# A minibinder against a TraR/DksA zinc finger protein

Our target is a TraR/DksA C4-type zinc finger protein from Actinomycetota.

Here is its sequence: MTPAAEDIATSLEDKRVKLEAELALMSAPPESAGGISFGKRVGEGTSMAIERIEQVALHDDMQVLLKDVERALAKLDEGTYGECDVCGAEIPPERLEILPWAVLCVRDAAKK

And here is the 70-residue minibinder we start from: QSQAEMVRKVLKEPEKFLEIAKKFGIDFLARAVKLALNPDYSEEKRFQKLSRIAKLFPKQFRFVIRKLNQ

Here is the predicted structure of the unmutated complex.
Amino acid sequence: MTPAAEDIATSLEDKRVKLEAELALMSAPPESAGGISFGKRVGEGTSMAIERIEQVALHDDMQVLLKDVERALAKLDEGTYGECDVCGAEIPPERLEILPWAVLCVRDAAKK
Amino acid sequence: QSQAEMVRKVLKEPEKFLEIAKKFGIDFLARAVKLALNPDYSEEKRFQKLSRIAKLFPKQFRFVIRKLNQ
């Protein structure tokens, strides 16, 4: 693996760790559930329900991102990083700069 | 531009931030920010959630802010 590929791999591994930590936090029981303060809970109960719906949606998105990060790391080892997994075309370098975990070109990503 | 300044910019121009994120194919960021901007949240909670998103995706968040400022 080249030095540039090692820098990309380090960045992707750091992202993987951060995503795994975030997914673990989303799966943990809410810590604020222990305290009961009558009168303060009216809006708070609604906020907790909304946050759980938000957590489910974010959890799903982060699982997809994590899979993409893992695939991009595997592509670095294979020597195929920067090639679309569907069509084999070069993924634009500016796309990879913004989304280092991109495994599809813009066209094939839009079909997903 | 500090993280706090960027978050305040999102709060000031939320629809433009979302439009730019989608335009450049950063759809997960658009979805995460849209969820954080839920009108049922307090302003403090929206700020807190946006700050967490900016910490998790700093390059992507900065990119969209840079485009917003152009």
């Amino acid at each position: 693996m080249t030095p540039a590929a090692e820098d990309i791999a380090t960045s992707l591994e750091d992202k993987r760790v951060k995503l795994e930590a975030e997914l673990a936090l989303m799966s943990a029981p809410p810590e604020s559930a222990g305290g009961i303060s009558f009168g303060k809970r009216v809006g708070e109960g609604t906020s907790m329900a909304i946050e759980r719906i938000e957590q489910v949606a974010l959890h799903d998105d982060m699982q997809v991102l994590l899979k993409d990060v893992e695939r991009a790391l595997a592509k670095l080892d294979e020597g195929t990083y920067g090639e679309c997994d569907v069509c084999g075309a070069e993924i634009p370098p500016e796309r990879l700069e913004i989304l280092p975990w991109a495994v599809l070109c813009v066209r094939d990503a839009a079909k997903k | 531009q500090s993280q706090a300044e960027m978050v305040r910019k999102v709060l000031k121009e939320p629809e433009k931030f979302l439009e730019i994120a989608k335009k450049f194919g950063i759809d997960f960021l658009a979805r995460a920010v849209k969820l954080a901007l839920n009108p049922d949240y307090s302003e403090e909670k929206r700020f807190q959630k946006l700050s967490r998103i900016a910490k998790l995706f700093p390059k992507q968040f900065r990119f969209v802010i840079r485009k917003l400022n152009q």

The site on the target has charged helical residues, including K15, E22, E51, E54 and D61. Among them lie the nonpolar I50, L58, M62 and L65, and another patch runs from I98 into the loop carrying L99 and W101.

Every structure and outcome we will see comes from a structure prediction model, and none has been tested by experiment. We compare each mutant with the reference, meaning the best design up to that point, beginning with the starting sequence.

## Across the binding face

We begin with K49A, F57V, Q60L and F63Q, a combination computed to be strongly unfavorable. In the reference, binder K49 forms salt bridges with target E51 and E54, and F57 rests on target L19, M62 and L65. Binder Q60 hydrogen-bonds to the backbone of target I98, whose side chain meets binder F63. The mutant cannot be placed reliably on the target, and we cannot say which mutation is responsible.

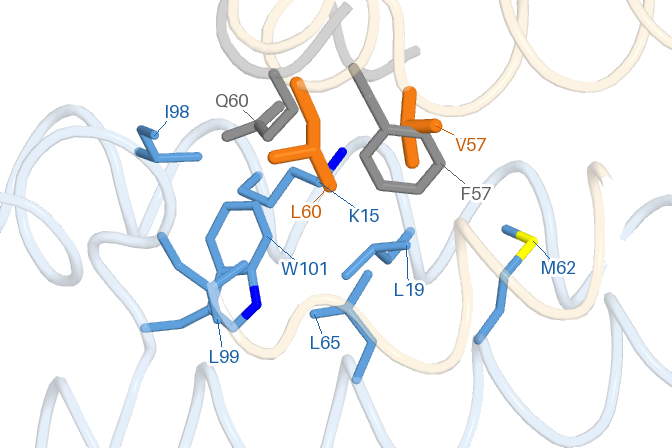
Q60L and F57V near target L19, M62, L65, I98 and W101, with old side chains in gray, new ones in orange and target residues in blue. The close-ups each come from a single predicted structure, whose polar contacts are dashed; the text counts only contacts that most of the models share.

Next come Q3M, F24Y, A32N and D40K, which together are computed to be favorable. Binder position 3 stays out of steady contact, Y24 just grazes target R95, and K40 lies against target I50 as the aspartate did. In binder helix 3, A32 only brushed target L58, whereas N32 packs against it and hydrogen-bonds to target D61.

Elsewhere, binder K59 gains a hydrogen bond to the backbone of target E97, and some packing is rearranged. The asparagine is a plausible contributor, but this mutant does not isolate it. All four mutations go into the new reference.

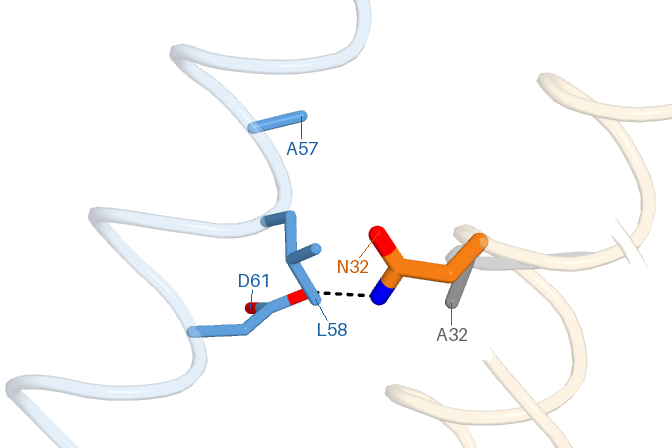
A32N beside target A57, L58 and D61.

## The nonpolar patch and the glutamates

F63M is computed to be neutral. In binder helix 5, methionine packs against target I98 just as phenylalanine does, which suggests that this contact needs a nonpolar surface but no aromatic ring. The reference keeps F63.

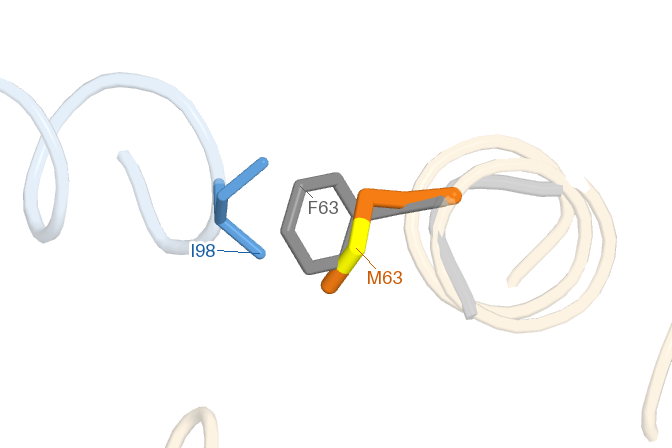
F63M next to target I98.

For F28M, Y41F, K45M and K49I together, we again compute little change. Binder M28 keeps target D61 and L65 and adds V64, but gives up L99 and W101; binder F57 now reaches W101 instead. F41 loses the tyrosine's hydrogen bond to target E54. M45 and I49 lose the lysines' salt bridges, yet still lie against target E51 and E54, respectively. Nonpolar packing may be compensating for the polar losses. None of these mutations is kept.

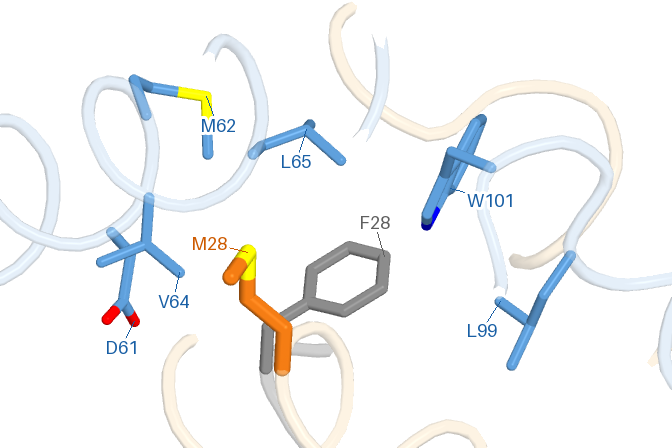
F28M among target D61, V64, L65, L99 and W101.

Now take K49L alone, which is computed to be unfavorable. The lysine, in binder helix 4, both packs against target E51 and E54 and pairs with their charges. Leucine makes no lasting contact, and nearby binder K40 slips off target I50. Recall that isoleucine, in different company, still touched E54. So the likely problem is losing contact with this surface altogether, more than losing the charge alone.

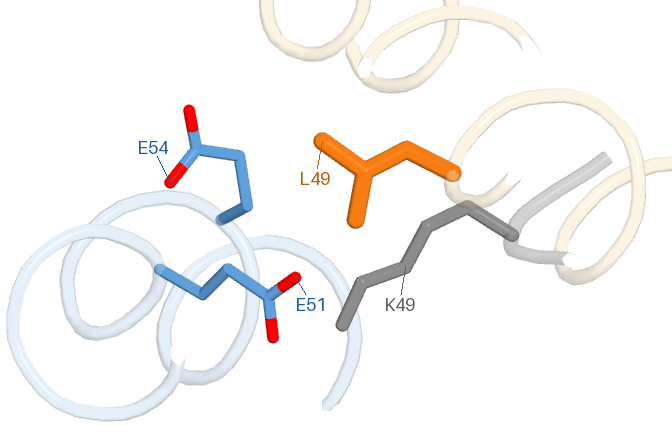
K49L opposite target E51 and E54.

## Around target D61 and I98

The mutant with R31Y, L35H, K59R and F63R is computed to be very unfavorable. In the reference, binder R31 forms a salt bridge with target D61, L35 lies against target E54, K59 bonds to the backbone of target E97, and F63 covers target I98. Removing a charge pair while putting a charge against a nonpolar residue could be costly, but the model finds no dependable arrangement for us to inspect.

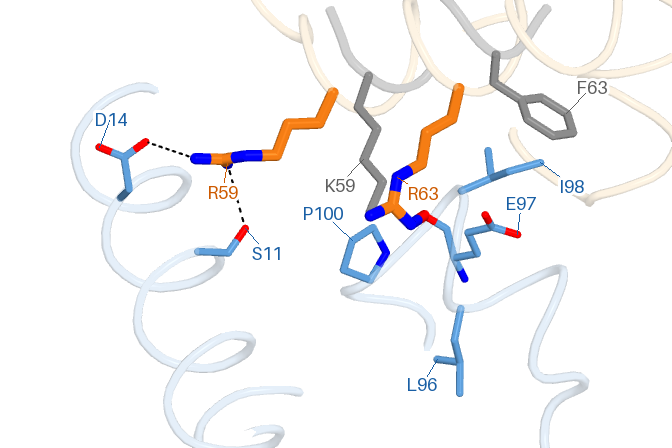
K59R and F63R near target E97, I98 and P100.

With F28Y, R31Y, L56Y and F63W, the computed result is also strongly unfavorable, and the binder's position is uncertain. These mutations add a hydroxyl to the binder ring lying against target L65, L99 and W101, and remove the salt bridge to target D61. They also enlarge the side chains facing target L58 and I98. Crowding is a reasonable guess, though we cannot assign it to any one position.

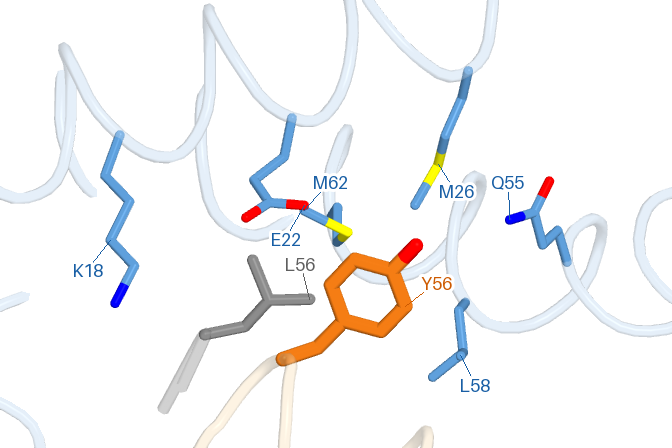
L56Y near target K18, E22, L58 and M62.

## From target I50 to the W101 loop

K40R makes no appreciable computed difference. In this binder loop, arginine packs against target I50, as lysine does and aspartate did earlier. The contact probably uses the side chain's carbon atoms and depends little on its tip. We stay with K40.

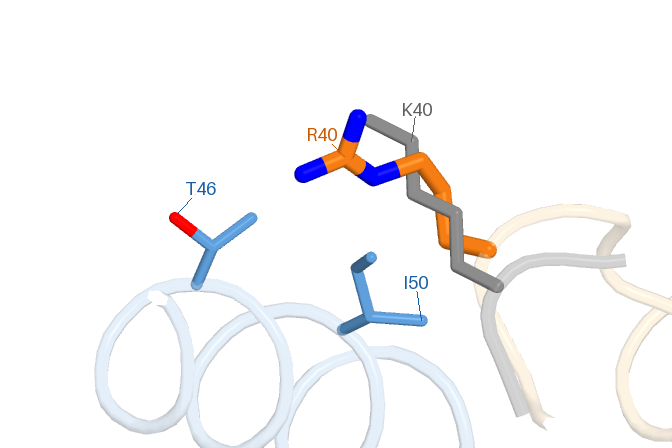
K40R beside target T46 and I50.

Combining F28E, K49Q, R52H and F63W is computed to be highly unfavorable, with no trustworthy placement of the binder. Glutamate replaces a binder ring that sits among nonpolar target residues and beside the acidic D61. The mutant also gives up the binder charges that pair with target E51, E54 and E22, and enlarges the residue on target I98. Any of these could contribute.

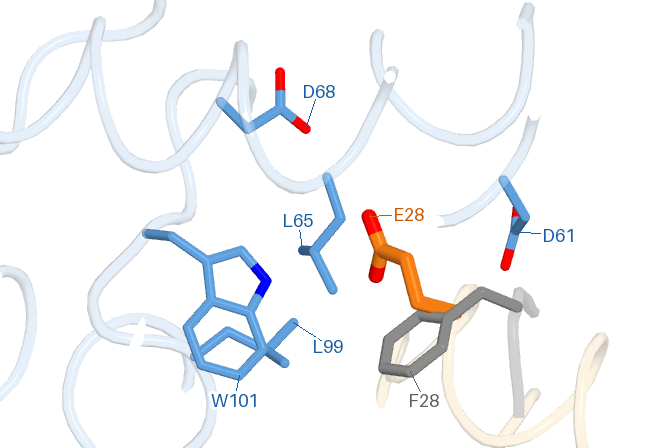
F28E near target D61, L65, L99 and W101.

## The edge at target R95 and V106

G25Y is computed to be favorable. The glycine, in the binder loop before helix 3, makes only glancing contact with target R95 and L99. Tyrosine packs against target V106, and its backbone hydrogen-bonds to R95. Because this is a single mutation, we can credit it directly. The ring presumably covers nonpolar surface that glycine cannot reach, and may steady the loop for that hydrogen bond. Y25 joins the reference.

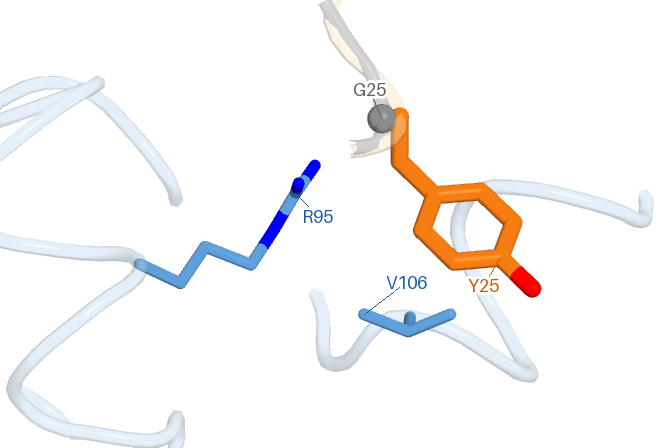
G25Y with target R95 and V106.

## The acidic helix

For K49R, the computed outcome is essentially unchanged. Binder R49 keeps the packing and salt bridge with target E54 but lets go of E51. This fits our earlier mutants, where isoleucine stayed on E54 and leucine did not: E54 appears to be the more important partner. The reference retains lysine.

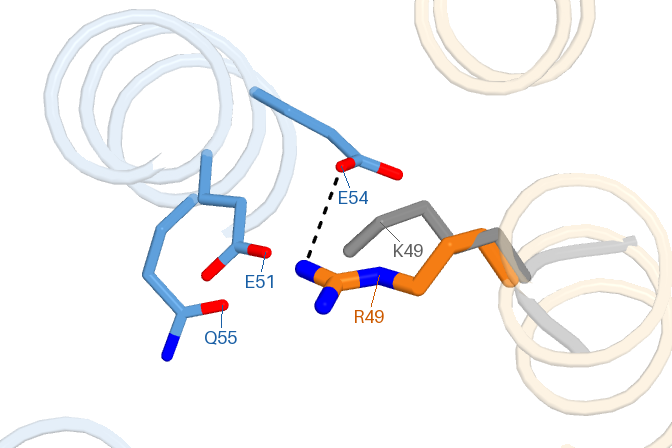
K49R facing target E51, E54 and Q55.

N32D, a mutation that hardly alters shape, is computed to be unfavorable. Binder D32 still packs against target L58, but the hydrogen bond to target D61 gives way to negative charges sitting close together. Asparagine's amide can donate a hydrogen bond to a carboxylate, while a charged aspartate cannot and repels it. That is the likely cause, and N32 stays.

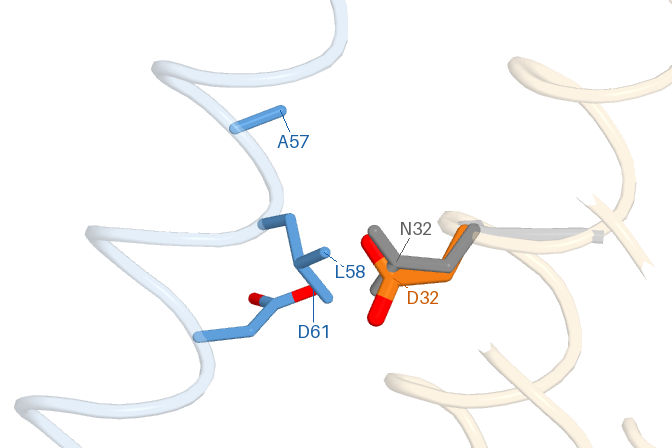
N32D beside target A57, L58 and D61.

## The center and its rim

Y25V, R31N, L56N and Q60F together are computed to be markedly unfavorable. They remove the binder's ring on target V106, its salt bridge to target D61 and its side-chain hydrogen bond to the backbone of target I98. They also put a polar group where binder L56 meets target L58 and M62. No reliable complex emerges, so we cannot separate these effects.

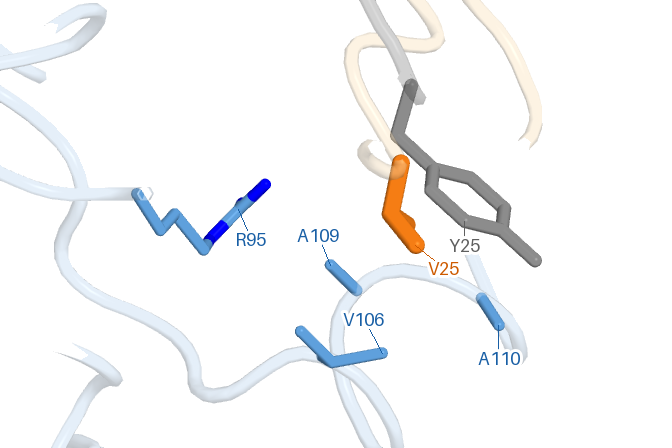
Y25V near target R95, V106, A109 and A110.

On its own, L56F is computed to be strongly unfavorable. The leucine, in binder helix 4, packs against target E22, L58 and M62. Phenylalanine keeps E22, M62 and the backbone hydrogen bond to target K15, and now packs against K15, K18 and L19, but it leaves L58.

Meanwhile, binder N32 also loses target L58, F28 loses target D61, and the backbone of K55 loses its bond to target K18. The larger ring seems to disturb the surrounding fit, so touching more of the target need not help.

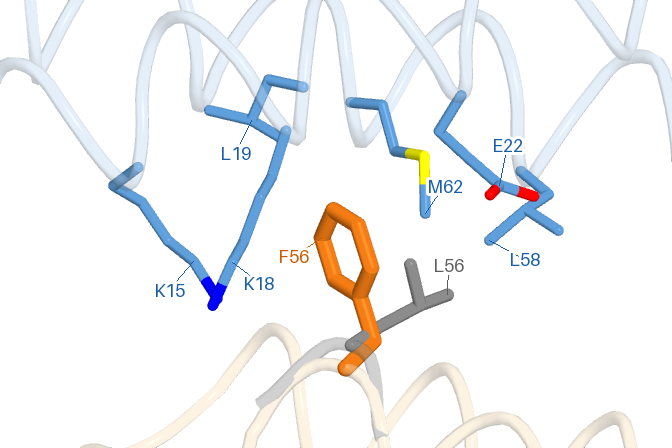
L56F among target K15, K18, L19, E22, L58 and M62.

We compute a large unfavorable effect for A36W too. The alanine, in binder helix 3, scarcely reaches target E54, while tryptophan packs against both E54 and L58. Binder F57 gains some packing as well. However, binder Y25 loses its bond to target R95, F28 loses target L99, and K49 no longer packs against target E51. Losses so widely spread suggest that the bulky ring shifts the whole binder.

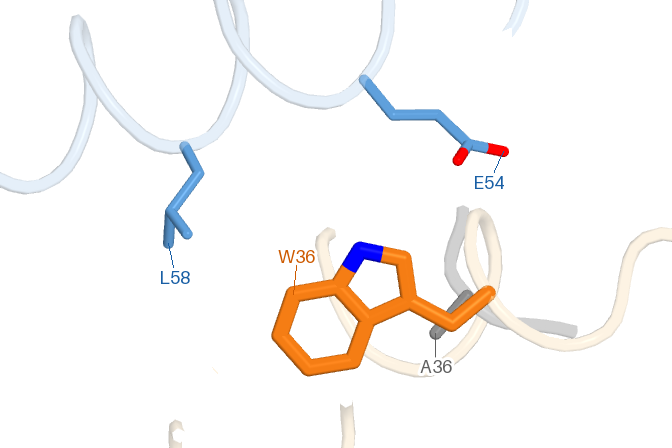
A36W against target E54 and L58.

F57R is computed to be severely unfavorable. In the reference, this binder loop residue packs against target K15 and L65; with arginine, the model cannot settle on a convincing complex. We can infer that a positive charge is poorly suited to lying between a lysine and a leucine, where a nonpolar ring can contact the carbon atoms of both. We keep F57.

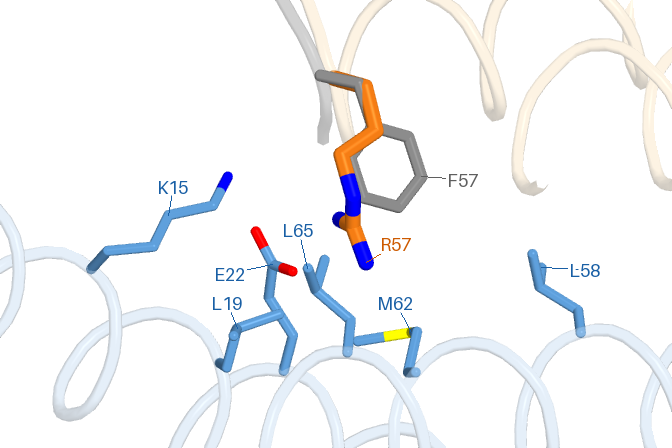
F57R near target K15, L19, M62 and L65.

## The whole interface

The best design overall carries Q3M, F24Y, G25Y, A32N and D40K. It is computed to be far more favorable than the start, and its interface is predicted with confidence.

Here is its sequence: QSMAEMVRKVLKEPEKFLEIAKKYYIDFLARNVKLALNPKYSEEKRFQKLSRIAKLFPKQFRFVIRKLNQ

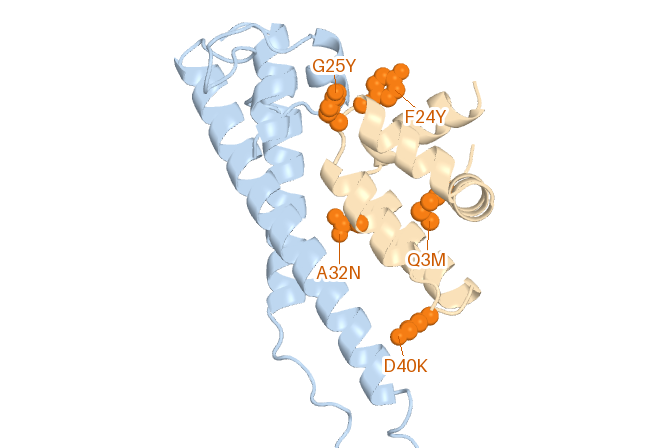
The final complex, with the target in pale blue, the binder in pale orange and side chains that differ from the start as orange spheres.

So what does this target want? The predictions favor a closely fitted nonpolar center: on the binder, leucine at 56 against target L58 and M62, and phenylalanine at 57 against target K15 and L65. Binder F28 covers target L65, L99 and W101, although methionine is tolerated there in one combination. At binder 63, phenylalanine or methionine suits target I98. At the edge, they favor tyrosine at binder 25, reaching target V106.

Along the acidic helix, the predictions favor a neutral hydrogen-bond donor at binder 32, facing target D61, and a side chain at 49 that stays on target E54, such as lysine or arginine. Either also serves at binder 40. The best design retains binder R31, K45 and R52 against target D61, E51 and E22, and Q60 against the I98 backbone, but none of these is tested alone.

What to avoid in the binder, on these predictions, is a negative charge at 32, a positive charge at 57, leucine at 49, and bulky rings at 36 or 56, where new local contacts come at the expense of the fit elsewhere.